# Designing a minibinder against SsgB

The target is SsgB, a sporulation-specific cell division protein from Streptomycetaceae, and the binder is an 89-residue miniprotein. Every structure here is computed, and the effect of each substitution is inferred from the predicted interface, not measured.

Target sequence: MKRREPERVPVQRSSSASCAVALLVEVVGDPRHRAPVPACLSYDISDPYAVVLDIHAGGEAPVTWLFARDLLLTGIHRPSGHGNVAVVPGAGPCAGHVFISLRGADAAAVLRASAADVRFFLQQTEVVVPAGAEEERLDIDALVRGILGS

Starting binder: PITYDQLENFLKKFLKKELGDEELQKRTVEKFRERRKRVEESGNPDSDEAIVRLKRLLFSPYGRRLYRRFFGDDDIDFDEDFGFYRRRR

The two are predicted to dock like this:
């Protein structure tokens, strides 16, 4: 007879508080990391403007990067970012990849990731909080508690 | 780049917009100033998670709109996207 399965559940079921995607990234131009390394992109409704990138480049100490989701949302299409984090889509032989340039006080790296993996992650984040709707999920009490703590 | 004075002024306006409790507003700004002093003395701008989170809010599309509403045309170059990193362990 008819139908089908509605698959828009994540949008109206956006009561989900977080998402995470495991992926492999290459550390570009680093002879110590010639093979791709495990990484995880994650997103939580409690910090709706940010994404977390955890990189497990061997050893005991993972490296965690926090940056604006908008850098990824824009960066998969065109160059984004001028500061500590920049995201640039691949071209030519690197089509289908995205480059994430990361610079901190004591570390710097350029990562190459599958554009499809990043796009899938961003799609999951849109289910949690649609782009442009972040202000509706901003937890003012958490922001204040963070400043008052410690 | 944003100065800590600009960030503090944004925080004051933001808290006034979002909170009715004037004593809580005052305490929060005083704690921000304590955190600011520690960061300035350490020389590591990424060392305080609460300040970094406030910067991310300010540089979001929402924060940029609020800043313009509070202070008029920008004395901050919002075309400089801002990210933060944090090394664990």
């Amino acid at each position: 007879m008819k139908r089908r399965e509605p698959e828009r559940v994540p949008v109206q079921r956006s009561s989900s508080a977080s998402c995470a995607v495991a992926l492999l990234v290459e550390v570009v131009g680093d002879p110590r990391h010639r093979a791709p390394v495990p990484a995880c992109l994650s997103y939580d409704i409690s910090d709706p403007y940010a994404v977390v990138l955890d990189i497990h480049a061997g050893g005991e100490a993972p490296v965690t990067w926090l940056f604006a989701r908008d850098l990824l949302l824009t960066g998969i299409h065109r160059p984004s970012g001028h500061g500590n984090v920049a995201v640039v889509p691949g071209a030519g032989p690197c089509a289908g990849h995205v480059f994430i340039s990361l610079r901190g006080a004591d570390a710097a790296a350029v990562l190459r990731a599958s554009a499809a993996d990043v796009r899938f992650f961003l799609q999951q984040t849109e289910v949690v909080v649609p782009a442009g709707a972040e202000e509706e999920r901003l937890d003012i009490d958490a922001l204040v508690r963070g400043i008052l703590g410690s | 780049p944003i100065t800590y004075d600009q960030l503090e002024n944004f925080l004051k306006k933001f808290l006034k917009k979002e909170l009715g409790d004037e004593e809580l507003q005052k305490r929060t700004v005083e704690k921000f100033r304590e955190r600011r002093k520690r960061v300035e003395e350490s020389g590591n701008p990424d060392s305080d998670e609460a300040i970094v989170r406030l910067k991310r809010l300010l540089f979001s599309p929402y924060g940029r709109r609020l800043y313009r509403r509070f202070f008029g045309d920008d004395d901050i170059d919002f075309d400089e996207d801002f990210g933060f990193y944090r090394r664990r362990r």

The site on SsgB has three parts. A C-terminal helix presents the hydrophobic Ile140, Leu143, Val144, Ile147 and Leu148. Nearby, Tyr49 and Leu138 form a patch with the acids Asp47 and Glu135. Finally, a strand running through Thr64, Trp65 and Leu66 offers backbone hydrogen bonds. The starting binder meets the first two with its four helices and the strand with its tail. Each round modifies the incumbent, the best design so far. Substituted residues always belong to the binder, and the residues they contact to the target.

1. F14M/K31Q. Phe14, in helix 1, packs against Ile140 and Leu143, and Lys31, in helix 2, against Ile147 and Leu148. For this pair, the model expects binding to rise. Both new residues keep the same partners, while binder Arg35 loses its hydrogen bond to the target's Gly149 backbone. Flexible methionine may fit the helix better than a rigid ring, but the contacts do not explain the gain. Both substitutions carry forward.

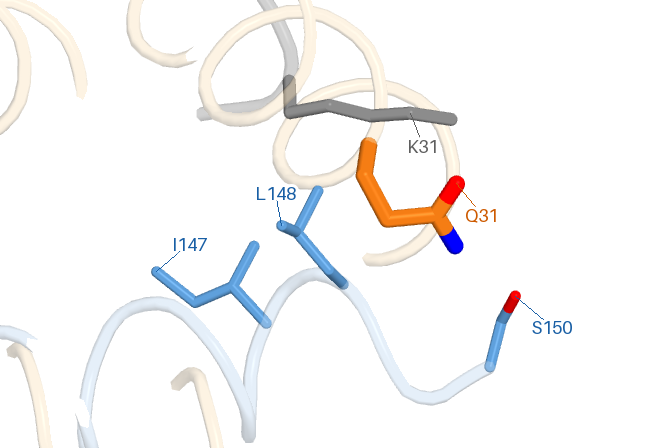
K31Q beside target Ile147, Leu148 and Ser150, with the old side chain gray, the new one orange and target residues blue. Throughout, dashed lines are the polar contacts of just the one model drawn; a bond that most other predictions lack is treated as absent in the text.

2. P61R/Y62F. Both helix 4 residues rest on Tyr49, and Tyr62 also touches Glu135 and Leu138. Predicted affinity drops sharply relative to the incumbent. Arg61 trades Tyr49 for a salt bridge with Asp70, and Phe62 loses Leu138. Binder Arg53 also loses its bridge to target Asp47, and binder Met14 its packing on target Ile140. The new charge pair probably cannot repay such widespread disruption.

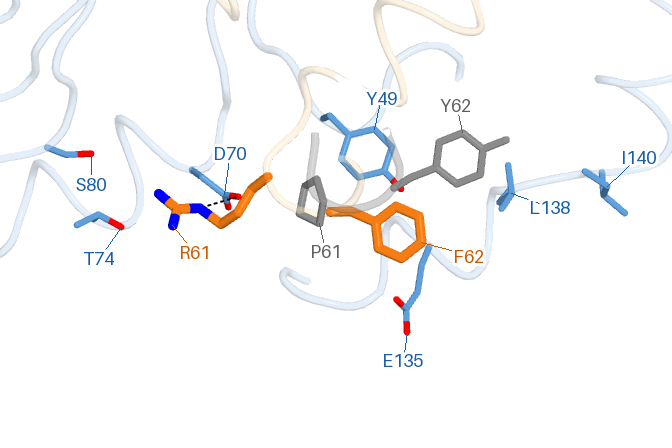
P61R/Y62F with target Tyr49, Asp70, Glu135 and Leu138.

3. L11P/E80Q. Leu11, in helix 1, packs on Ile147, while Glu80, in the tail, only grazes His82. The predicted verdict is much worse, and the model cannot place the binder with confidence. Proline is the likelier culprit, since it lacks the amide hydrogen a helix needs and removes a hydrophobic contact.

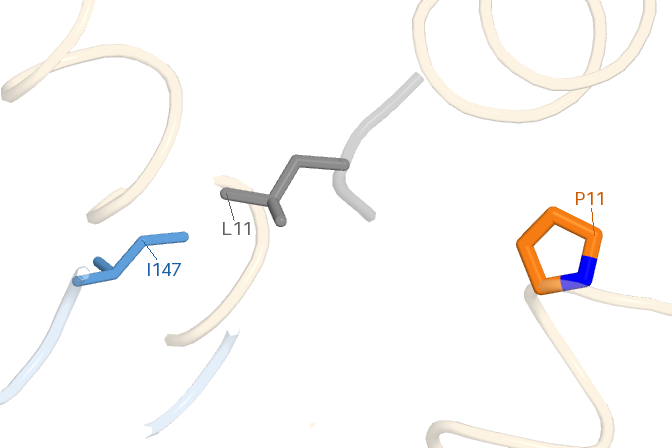
L11P near target Ile147, with the variant laid onto the earlier design's pose.

4. R53F/R56F. Both helix 3 arginines form salt bridges with Asp47, and Arg56 also lies against Ala50 and Leu66. The model expects binding to fall steeply, and no reliable docking emerges. Phenylalanine cannot pair with a carboxylate, so the double substitution plausibly leaves Asp47 without a partner.

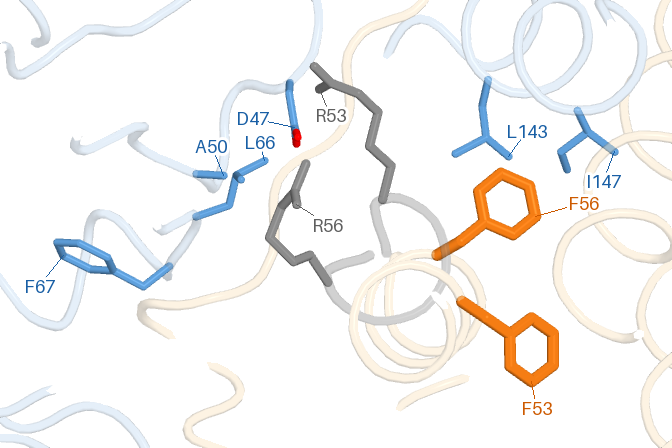
R53F/R56F near target Asp47, Ala50 and Leu66, with the variant laid onto the earlier design's pose.

5. Q31K/F84Y. Gln31 packs on Ile147 and Leu148, and Phe84, in the tail, makes a backbone hydrogen bond with Leu66. Predicted affinity increases over the incumbent. The restored lysine keeps the same packing, and Tyr84 keeps the backbone bond. A hydroxyl may suit a partly exposed ring, though the contacts reveal no cause and either substitution could be responsible. The incumbent now carries Met14, Lys31 and Tyr84.

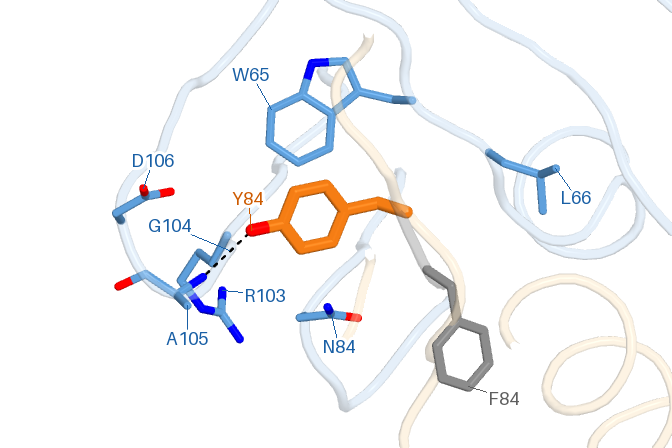
F84Y with target Trp65, Leu66, Asn84 and Arg103.

6. D81P/Y85F. In the tail, Asp81 packs on Leu71, and Tyr85 brushes Thr64 and Trp65. The model's call is worse. Pro81 touches Leu71 and Gly81, and Phe85 settles on Trp65 and Gly104. However, binder Leu57 leaves target Tyr49, and binder Arg56 takes over the Asp47 bridge from Arg53. The extra tail packing may come at the helices' expense.

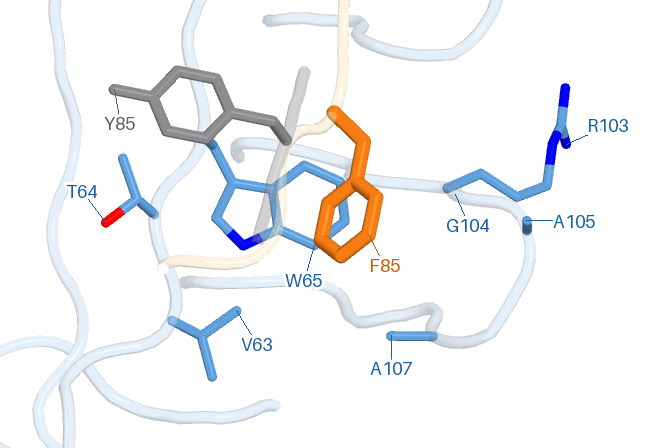
Y85F with target Thr64, Trp65 and Gly104.

7. L57F/R86K. Leu57, in helix 3, sits against Tyr49 and Leu138, while Arg86, in the tail, lightly touches Val63 and Thr64. Here the model expects binding to fall a long way. Phe57 keeps Leu138 but exchanges Tyr49 for Leu143, and Lys86 gains a backbone hydrogen bond with Thr64. The ring may be the wrong shape for the space leucine fills.

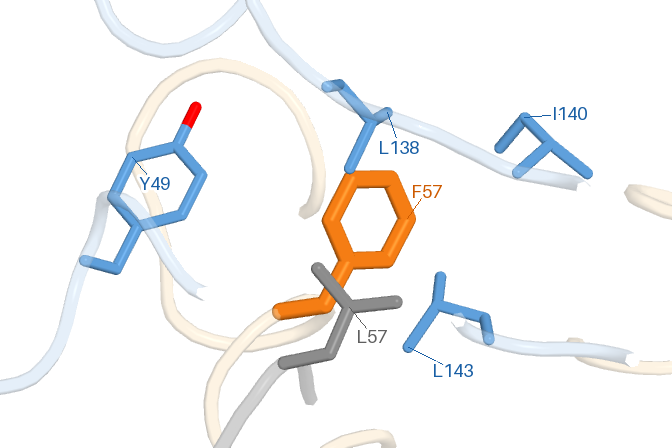
L57F among target Tyr49, Leu138, Ile140 and Leu143.

8. R27E/T28V. In helix 2, Arg27 skims Leu148, and Thr28 packs on Val144 and Ile147. Computed affinity decreases relative to the incumbent. Both new residues pack on Leu148, and Val28 keeps Ile147, but target Val144 loses contact with binder positions 24 and 28. This suggests the helix has shifted, giving up one hydrophobic partner for another.

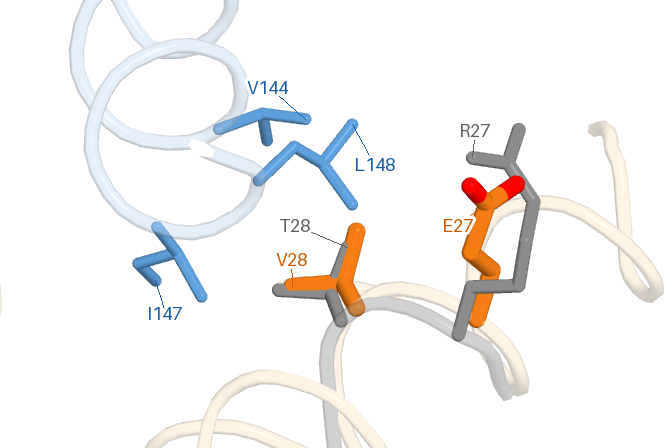
R27E/T28V against target Val144, Ile147 and Leu148.

9. K31W/Y62N. Lys31 lies across Ile147 and Leu148, and Tyr62 spans Tyr49, Glu135 and Leu138. The prediction is far worse, with no trustworthy arrangement of the complex. Asparagine is probably too small and polar to replace the ring, and tryptophan may crowd the target helix, but the effects cannot be separated.

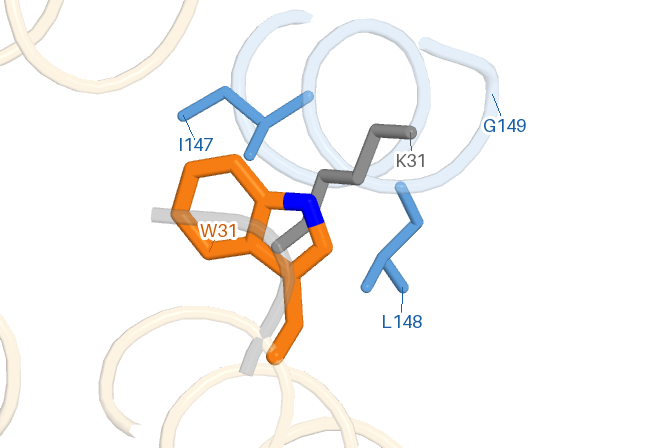
K31W near target Ile147, Leu148 and Gly149.

10. L57M/E80S. Leu57 contacts Tyr49 and Leu138, while Glu80 has no consistent partner. The model expects a large fall in binding. Met57 swings to Ile140 and Leu143, Ser80 grazes Gly83, and binder Tyr62 loses target Tyr49 too, although the tail gains a salt bridge to target Asp106. As in round 7, replacing Leu57 uncouples that position from Tyr49, which suggests that hydrophobicity alone is not enough.

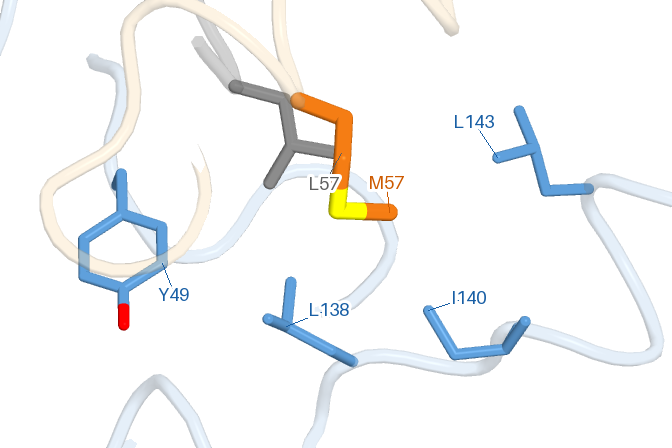
L57M among target Tyr49, Leu138, Ile140 and Leu143.

11. R65N/Y85T. Arg65, in helix 4, forms a salt bridge with Glu135, and Tyr85 brushes Thr64 and Trp65. Modelled affinity is lower than the incumbent's. Thr85 packs on Trp65, but short, neutral Asn65 makes no lasting contact. The missing charge pair is a plausible cost.

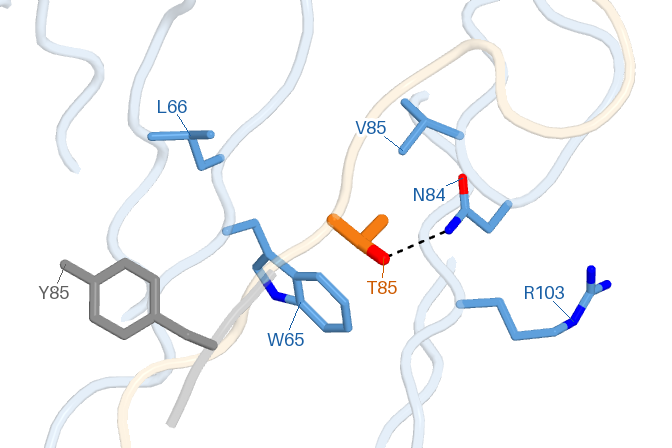
Y85T near target Trp65 and Leu66, with the old binder laid onto the new pose.

12. D81S/R87N. Asp81 packs on Leu71, and Arg87, near the binder's end, just reaches Pro62. The computed call is worse. Ser81 keeps Leu71 and adds hydrogen bonds to the target backbone from His82 through Val85, while Asn87 grazes Val63. The contacts do not account for the loss, though exposed hydrogen bonds often gain little because they replace bonds to water.

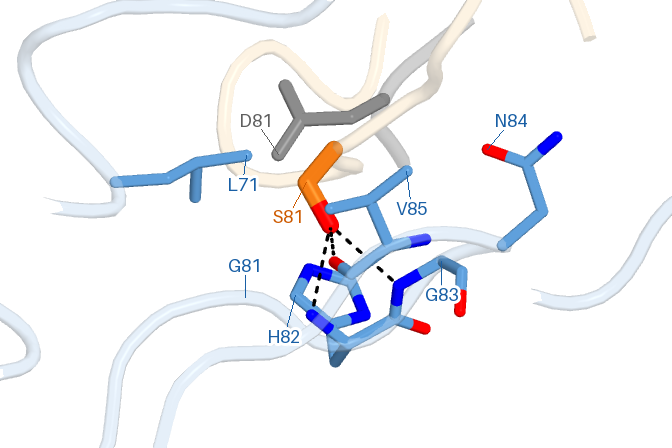
D81S with target Leu71, His82, Gly83, Asn84 and Val85.

13. K31R/R65N. Lys31 packs on Ile147 and Leu148, and Arg65 pairs with Glu135. The model expects binding to weaken. Arg31 keeps the packing and adds hydrogen bonds to the Leu148 and Gly149 backbone, while Asn65 again has no steady partner. A second loss involving R65N points toward the salt bridge, though neither round tests it alone.

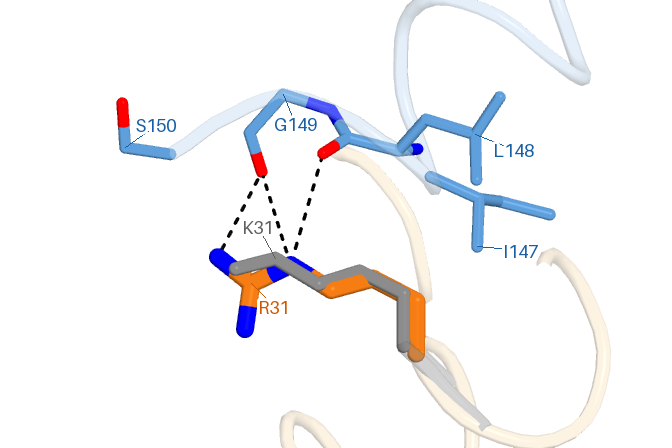
K31R with target Ile147, Leu148, Gly149 and Ser150.

14. L24V/Y85N. Leu24, in helix 2, packs on Val144, and Tyr85 lies loosely by Thr64 and Trp65. Predicted affinity decreases against the incumbent. Asn85 packs on Trp65, but Val24 scarcely reaches Val144, and binder Leu57 loses target Tyr49. Valine is likely too short here, and it is also a poorer helix former.

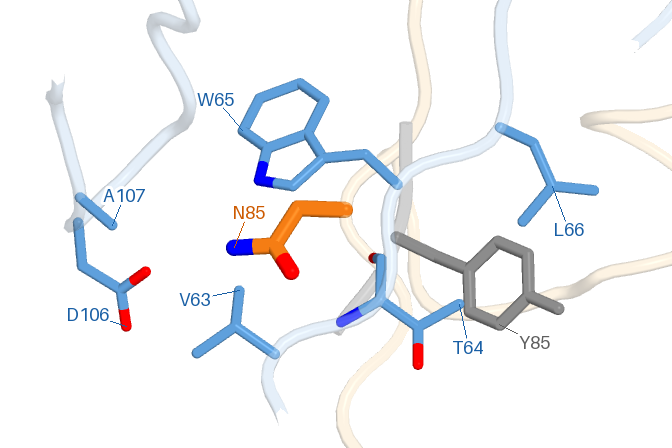
Y85N with target Thr64, Trp65 and Leu66.

15. Y84F/Y85F. Tyr84 makes the backbone bond with Leu66, and Tyr85 lightly contacts Thr64 and Trp65. The predicted result is worse. Phe84 now only grazes Trp65 and Leu66, without the backbone bond, and Phe85 stays loosely placed. Phenylalanine made that bond in earlier designs, so the hydroxyls may help position the tail indirectly.

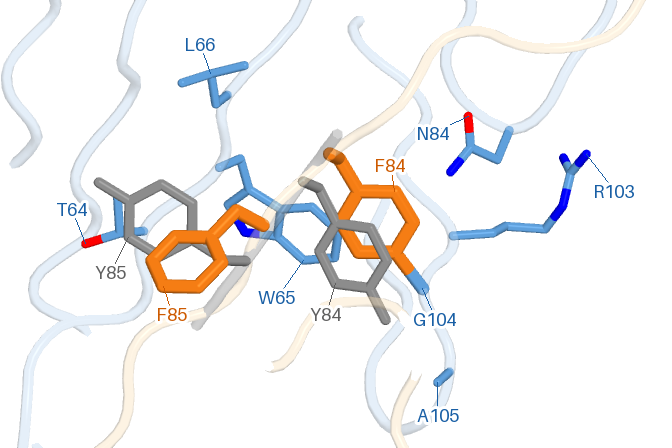
Y84F/Y85F beside target Thr64, Trp65 and Leu66.

16. K17L/R35K. Lys17, in helix 1, has no regular target contact. Arg35, in helix 2, packs on Ile147 and hydrogen-bonds to the backbone of Gly146, Ile147 and Gly149. The model expects binding to fall. Leu17 finds no partner either, and Lys35 keeps Ile147 but bonds only to the Ser150 backbone. Arginine's broad guanidinium probably caps the exposed carbonyls at this helix end better than lysine's amine.

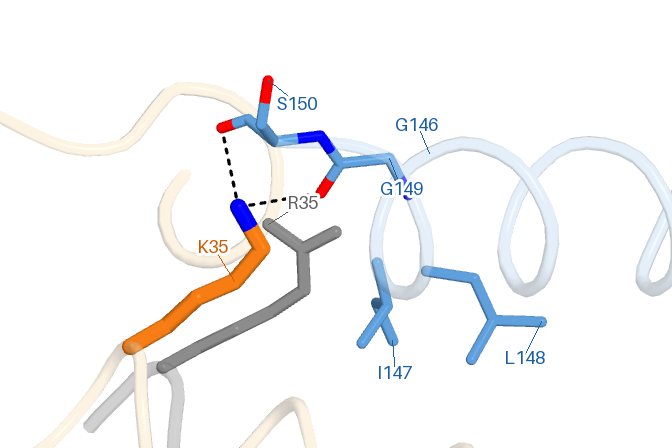
R35K with target Gly146, Ile147, Gly149 and Ser150.

The best design overall comes from round 5. It differs from the start only by F14M/F84Y, yet is predicted to bind far better, with a confidently modelled interface.

Final binder: PITYDQLENFLKKMLKKELGDEELQKRTVEKFRERRKRVEESGNPDSDEAIVRLKRLLFSPYGRRLYRRFFGDDDIDFDEDFGYYRRRR

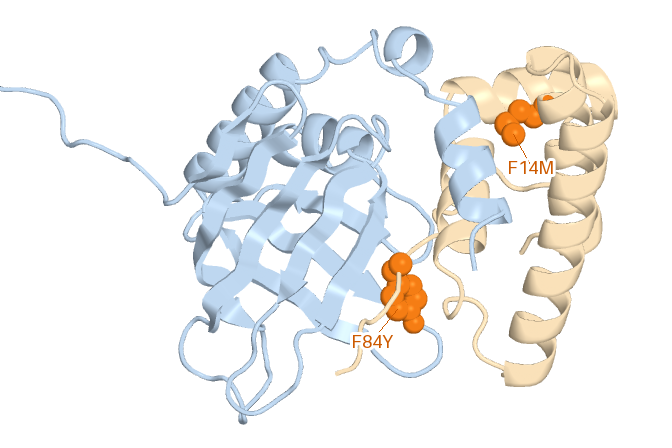
The final complex, with the target pale blue, the binder pale orange and side chains that differ from the start as orange spheres.

Because substitutions came in pairs, what this target wants is best read as a set of tendencies. Along its C-terminal helix, the predictions favor nonpolar packing: binder Met14 on Ile140 and Leu143, Leu24 and Thr28 on Val144, and Leu11 and the aliphatic stem of Lys31 on Ile147, with Arg35 capping the helix end. Around target Tyr49 and Leu138, they favor binder Leu57, Pro61 and Tyr62, flanked by arginines at 53 and 56 near target Asp47 and at 65 for target Glu135. In the tail, they favor binder Asp81 against target Leu71 and tyrosines at 84 and 85, the first backbone-bonded to target Leu66. They disfavor proline within helix 1, removing those arginines, reshaping Leu57, and trading established packing for extra peripheral polar contacts.